Researcher: The target is an Lrp/AsnC family transcriptional regulator from Paracoccaceae: MSHCVFVQLRCRPGTAYRVADAIALKEIHSEMYSTSGEYDLLLKLYIPDDADIGRYINEELLDVPEIERSLTTLTFRTF
The starting antibody Fv is: VH: EVQLQQSGTVLARPGASVKMSCEASGYTFTNYIIHWVKQRPGQGLEWIGAIIHSSGVTSYIQKFKGKAKLTAVTSTTSVYMELSSLTNEDSAVYYCTLNQKRDKDSYWGQGTLVTVSA VL: EIVLTQSPVTLSVTPGDSVSLSCRASRDILFRLHWFQQTSHESPRLLIKYADLRLSGIPSRFSGSGSGTDFTLSINSVETEDFGMYFCQQVFISSKTFGGGTKLEIK

Predicted complex (target, then binder):
């Protein structure tokens, strides 16, 4: 069973597409979009229920230096 | 018709560096990912890292950070891997392979044999 | 860190036999597993992506199944060109670890 998680990333100005490329090489996301507003990228991930979500995100996703801020949104229920 | 052509066999001494190439032909996409894989004689496969040809953005497994350096020349279809501070542990066949996340096609180079000996 | 354990290490069969190769992950990796074949002294080739998606040009006698921690590559009616090494690879974390391989050999 898996848990759906969304992550928004704010990148150093001018680096969003290079960050997107770095994440694309990881191939761990279900979907990734560039976005307007306070954040530059929106990612959708599926993580196993028995995994440490915070550790997985920090170790596998947030190791890209140009990421300045992240916001992780846990989901509770699909309708 | 897509082919990945790799550079020839390298004989090197411990402590040296080697740079090998992988050239794609027949490939018409502008933004492709080249993965690199190591295979020591009689051993399994080991993923080294990957590069996006158009942007030069790279990713490496921790073991190969500082050992391997991937580069691309955007005016050509070539990518390169440089191995530094060679030891006999680096003696292996090195493959480049082209495969994208949602592709149903996969292409492999013929491999580059690196032999490190004193 | 994810360890992939392939079994058996060696499988001896006669052409025409149907076989199953196992890959077990040390933790839940969802469906994020690939299968590769390496025959003779050739480069590996990708057979199956994401547990069950057969690539273009791969014969239908190859199929993949499983999710979570237990994965199977099935070969229905082995042909002489199928003998060689088979590897699984996880694509759940960035290390992209391979299993140790299963050798499929003629009995």
Where does it sit?

Modeller: On a surface formed by helical target residues 21, 24–26, 55, 56, 59 and 60, loop residues 27–29, 50 and 51, and strand residues 30 and 46–48. All structures and binding effects here are predictions, not experimental findings. HC and LC mark the antibody's heavy and light chains, unprefixed residues are the target's, and each chain is numbered sequentially.

Researcher: HC Ile33, in CDR-H1, rests against Leu25. Where does HC Ile33Val land relative to the starting design?

Modeller: Above it in predicted binding, so it becomes the current lead. Valine only grazes Ala24, Leu25 and Glu27, but the pose shifts. HC His35 and HC Asn99 now hydrogen-bond to Glu27 and HC Arg102 meets Tyr46, while HC Ser55 loses its bond to Asp21. The smaller side chain probably lets the antibody settle differently.

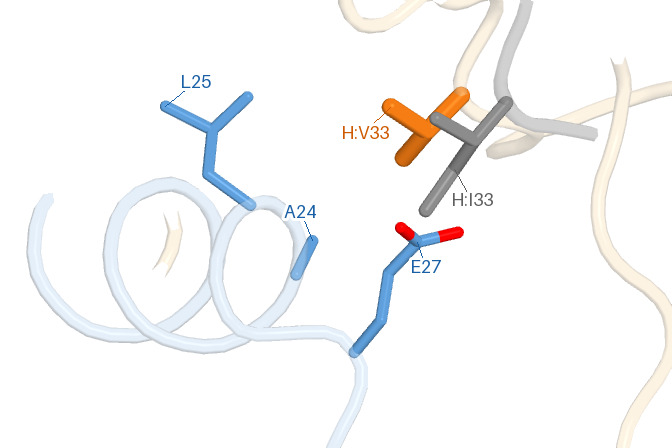
HC Ile33Val near Ala24, Leu25 and Glu27, with the old binder overlaid on the new pose, the old side chain gray, the new one orange and target residues blue. Throughout, dashed lines are the polar contacts of just the one model drawn; some don't hold up in repeat predictions, and the text doesn't count them.

Researcher: HC Arg102, in CDR-H3, now lies against Tyr46. Would you keep HC Arg102Ile or drop it?

Modeller: Drop it; predicted binding suffers. Isoleucine finds no stable contact, and the hydrogen bonds from HC Asn99 to Glu27 and HC Lys101 to the His29 backbone disappear. Arginine may help position the whole loop.

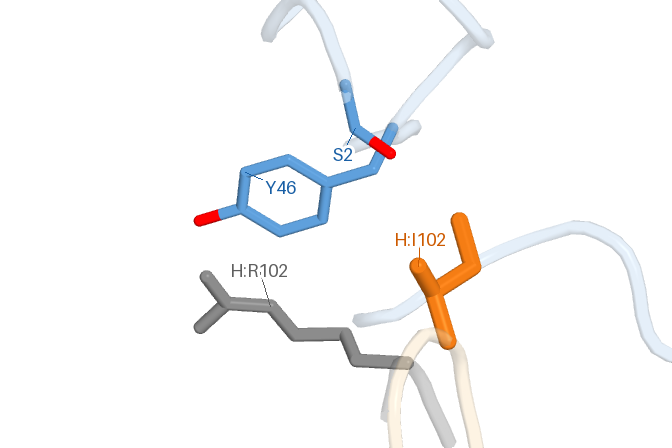
HC Arg102Ile with the target's Ser2 and Tyr46.

Researcher: Its neighbour HC Asp103 has no lasting target contact. Does HC Asp103Glu make the antibody stickier?

Modeller: No, much less sticky in the model. Glutamate makes no lasting contact either, yet those same HC Asn99 and HC Lys101 bonds vanish. Since the charge is unchanged, the extra length may disturb the shape of CDR-H3.

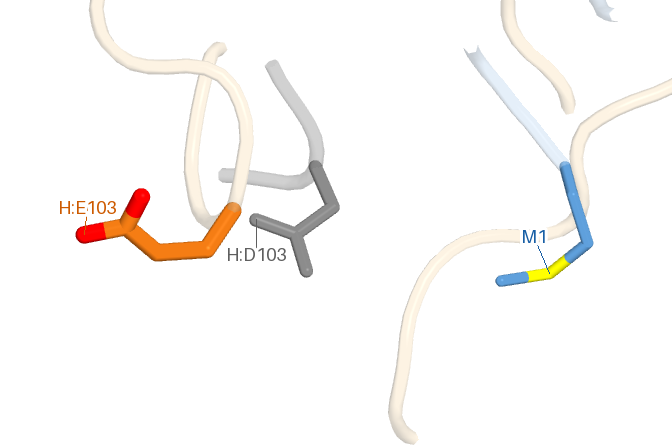
HC Asp103Glu with the target's Met1.

Researcher: HC Ser55, in CDR-H2, just brushes Asp21. Might HC Ser55Gln bind more poorly?

Modeller: Yes, poorer binding is expected. Glutamine also only brushes Asp21, so the contacts don't explain the loss.

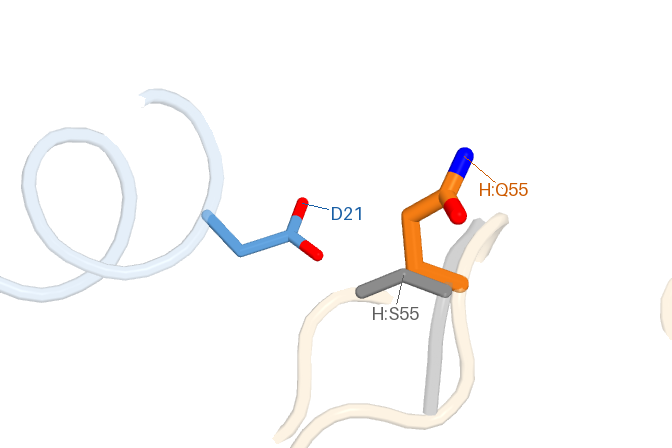
HC Ser55Gln with the target's Asp21.

Researcher: LC Arg27, in CDR-L1, forms a salt bridge with Glu59. Where does LC Arg27Tyr land against the current lead?

Modeller: On par in predicted binding, and the current lead stays. Tyrosine hardly reaches Glu59, so that bridge seems dispensable, perhaps because water competes for the charges.

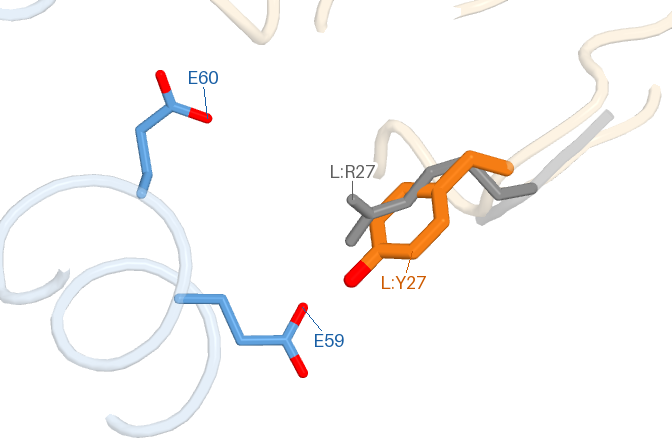
LC Arg27Tyr with the target's Glu59 and Glu60.

Researcher: Next door, LC Asp28 has a salt bridge to Arg55. Keep LC Asp28Ser or drop it?

Modeller: Drop it; modelled binding suffers badly. Serine holds no contact, LC Phe31 leaves Ala51, and the HC Asn99 and HC Lys101 bonds go, despite some gains elsewhere. This charge pair may steady the whole interface.

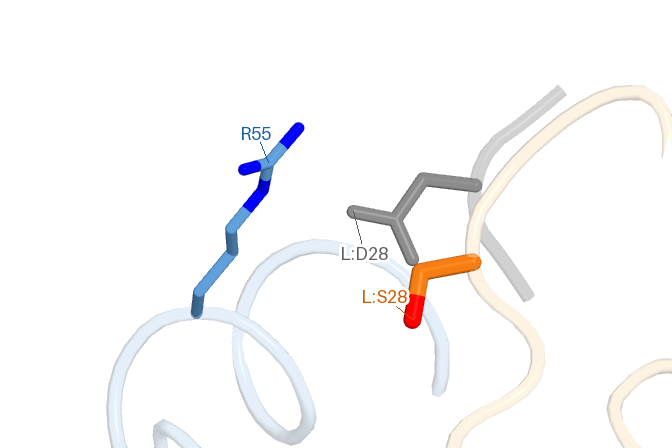
LC Asp28Ser with the target's Arg55.

Researcher: LC Lys96, in CDR-L3, hydrogen-bonds to the Lys26 backbone. Is the LC Lys96Leu mutant stickier?

Modeller: No, it is predicted to be far less sticky. Leucine loses touch with the target, and HC Asn99 releases Glu27, although HC Lys101 gains a salt bridge there. Lysine's amine probably suits the backbone carbonyls at this helix end, which leucine cannot bond to.

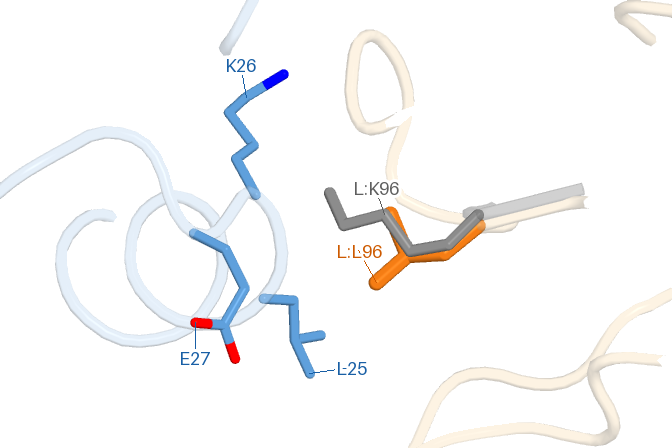
LC Lys96Leu with the target's Leu25, Lys26 and Glu27.

Researcher: Take HC His35Lys with LC Asp28Tyr. The histidine touches and hydrogen-bonds to Glu27, and the aspartate pairs with Arg55. Might this mutant bind more poorly?

Modeller: Yes, far poorer binding is expected. Lysine forms a salt bridge with Glu27 and tyrosine lies against Asp50, but the pose shifts and HC Asn99, Lys101 and Arg102 lose contacts. Losing the Arg55 bridge again is a plausible cause, though the substitutions can't be separated.

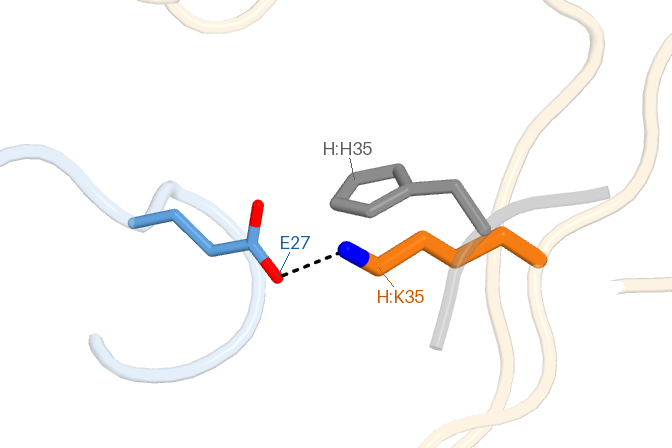
HC His35Lys with the target's Glu27.

Researcher: LC Ile93, in CDR-L3, has no persistent contact in the current lead. Where does LC Ile93Gly land?

Modeller: Far above it in predicted binding, making this the current lead. The glycine backbone hydrogen-bonds to Glu60, and HC Ser55 regains Asp21, though LC Asp52 now sits near the like-charged Asp50. Having no side chain probably lets the loop approach Glu60 or adopt a better shape.

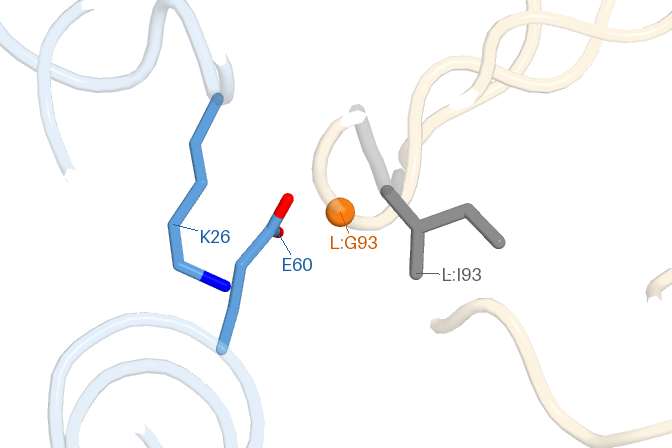
LC Ile93Gly with the target's Lys26 and Glu60.

Researcher: LC Arg32, in CDR-L1, bonds to the Lys26 backbone, lies against Tyr56 and Glu60, and makes a salt bridge with the latter. Keep LC Arg32Lys or drop it?

Modeller: Either way; predicted binding hardly shifts, so arginine stays. Lysine keeps the bridge and the Tyr56 packing, trading the backbone bond for one to Tyr56. Either long, positive side chain seems to serve.

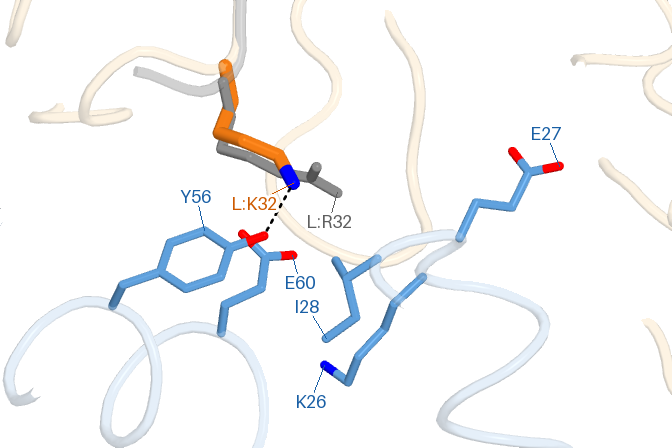
LC Arg32Lys with the target's Lys26, Glu27, Ile28, Tyr56 and Glu60.

Researcher: HC Ile52, in CDR-H2, covers Asp21 and Leu25, and HC Arg102 still meets Tyr46. Does HC Ile52Val with HC Arg102Ile make it stickier?

Modeller: No, less sticky by prediction. Valine keeps Leu25 but loses Asp21. Isoleucine does reach Tyr46 this time, yet HC Lys101 again loses the His29 backbone. HC Arg102Ile already hurt alone, so valine's share is unclear.

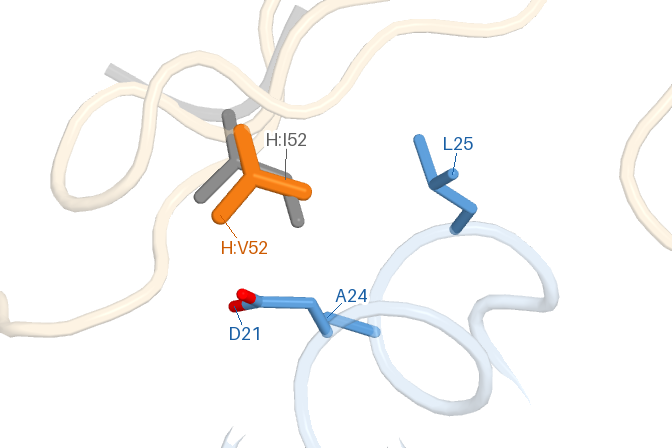
HC Ile52Val with the target's Asp21, Ala24 and Leu25.

Researcher: HC Asn31, in CDR-H1, makes no regular contact. Might HC Asn31Asp bind more poorly?

Modeller: No; binding should be similar, and the current lead stands. Aspartate also stays clear of the target, which probably explains the tolerance. HC Lys101 switches from His29's backbone to its side chain.

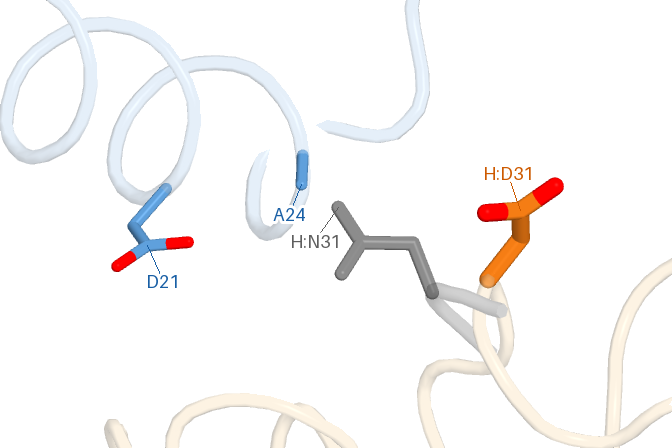
HC Asn31Asp with the target's Asp21 and Ala24.

Researcher: LC Leu30, in CDR-L1, nestles against Arg55 and Tyr56, and LC Gly93 bonds to Glu60. Where does LC Leu30Ser with LC Gly93Gln land?

Modeller: Far below the current lead in modelled binding. Serine only skims Tyr56 and Glu60, and glutamine, like the earlier isoleucine, lacks the backbone bond. Lost packing and a side chain restored at LC 93 could both contribute.

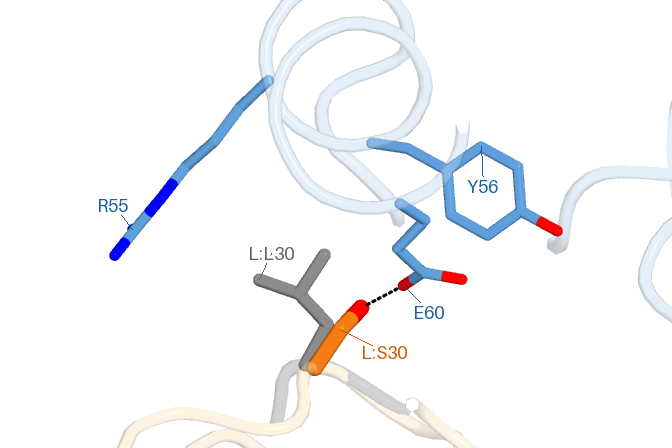
LC Leu30Ser with the target's Arg55, Tyr56 and Glu60.

Researcher: HC Val57, in CDR-H2, touches Asp21, while LC Arg32 engages Lys26, Tyr56 and Glu60. Would you keep HC Val57Gln with LC Arg32His?

Modeller: Drop it; predicted binding falls sharply. Glutamine still touches Asp21. Histidine contacts and hydrogen-bonds to Tyr56 but loses Lys26 and Glu60. Being shorter and mostly neutral, it is the likelier cause, though this pair alone can't establish that.

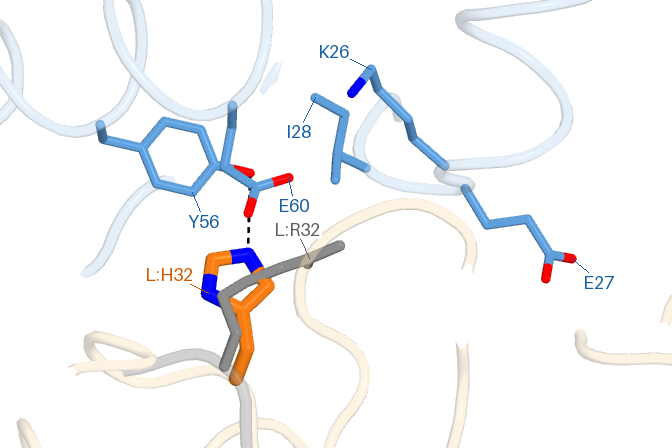
LC Arg32His with the target's Lys26, Glu27, Ile28, Tyr56 and Glu60.

Researcher: LC Leu30 sits on Arg55 and Tyr56, and LC Asp52, in CDR-L2, is near Asp50. Does LC Leu30Phe with LC Asp52Lys make it stickier?

Modeller: Yes, stickier in the model, and this becomes the current lead. Phenylalanine keeps both contacts and extends to Glu59, lysine forms a salt bridge with Asp50, and LC Phe31 gains Ile47. Broader packing and replacing repulsion with attraction are both plausible reasons, but neither is isolated.

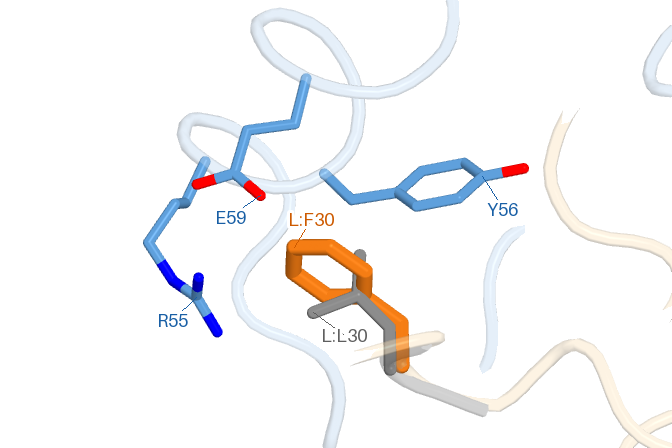
LC Leu30Phe with the target's Arg55, Tyr56 and Glu59.

Researcher: HC Val57 still touches Asp21. Might HC Val57Gln alone bind more poorly?

Modeller: No; similar binding is expected, so valine stays. Glutamine makes the same contact. That points to LC Arg32His as the cause of the earlier drop, although the background now differs.

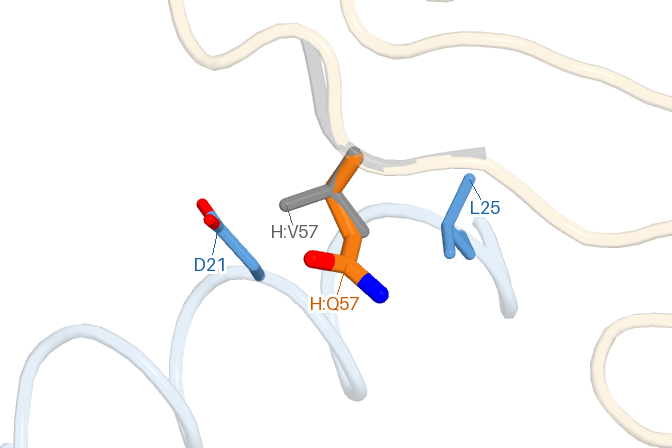
HC Val57Gln with the target's Asp21 and Leu25.

Researcher: HC Ala50, in CDR-H2, grazes Leu25, and LC Tyr50, in CDR-L2, has no firm contact. Where does HC Ala50Pro with LC Tyr50Phe land?

Modeller: Level with the current lead in predicted binding, so neither is carried forward. Proline settles against Leu25, phenylalanine stays uninvolved, and LC Phe31 loses Ile47. Small gains and losses may cancel.

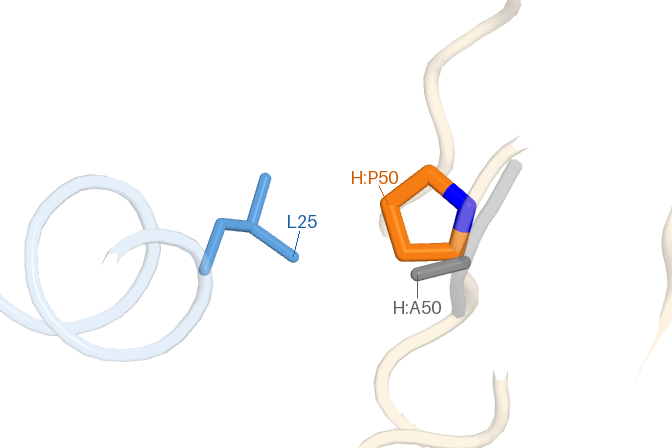
HC Ala50Pro with the target's Leu25.

Researcher: LC Phe92, in CDR-L3, lies across Glu59 and Glu60. Keep LC Phe92Leu or drop it?

Modeller: Either way; computed binding is much the same, so phenylalanine stays. Leucine touches only Glu60. LC Arg27 moves its salt bridge from Glu59 to Glu60, while LC Arg32 gives up its own and bonds to Tyr56. The neighbours seem to compensate.

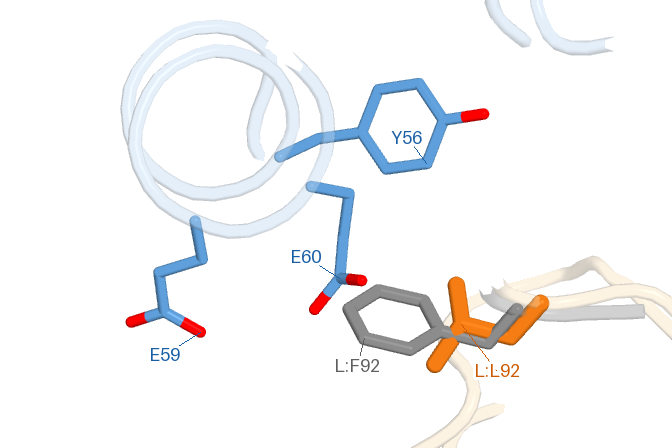
LC Phe92Leu with the target's Tyr56, Glu59 and Glu60.

Researcher: Which design comes out best overall?

Modeller: The one carrying HC Ile33Val, LC Leu30Phe, LC Asp52Lys and LC Ile93Gly. It is predicted to bind far better than the start, with a confidently modelled interface.
Its sequence is: VH: EVQLQQSGTVLARPGASVKMSCEASGYTFTNYVIHWVKQRPGQGLEWIGAIIHSSGVTSYIQKFKGKAKLTAVTSTTSVYMELSSLTNEDSAVYYCTLNQKRDKDSYWGQGTLVTVSA VL: EIVLTQSPVTLSVTPGDSVSLSCRASRDIFFRLHWFQQTSHESPRLLIKYAKLRLSGIPSRFSGSGSGTDFTLSINSVETEDFGMYFCQQVFGSSKTFGGGTKLEIK

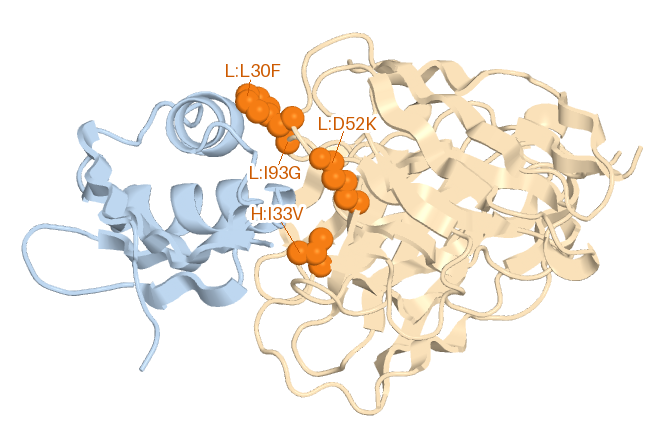
The whole final complex, with the target pale blue, the binder pale orange and side chains that differ from the start as orange spheres.

Researcher: So what does this target want from a binder?

Modeller: Around Arg55, Tyr56 and Glu60, the predictions favor aspartate at LC 28, a long positive side chain at LC 32, and glycine at LC 93 for its backbone bond. They favor phenylalanine at LC 30 and lysine at LC 52, facing Asp50, as a pair. LC Phe31 covers the patch around Ile47 and Pro48, though it is never varied.

Along target residues 25–30, they favor hydrogen-bonding side chains: LC Lys96 and HC Lys101 for the backbone, and HC His35 and HC Asn99 for Glu27. Valine at HC 33 appears to permit that pose, with HC Arg102 and HC Asp103 supporting CDR-H3. Near Asp21 and Leu25, the best design retains HC Ile52 and HC Ser55.

HC 31, HC 57, LC 27 and LC 92 tolerate the substitutions tried. The predictions argue against removing the charge at LC 28 or LC 96, and probably LC 32, against larger side chains at LC 93 or HC 55, and against altering HC 102 or HC 103, even though the latter has no steady contact with the target.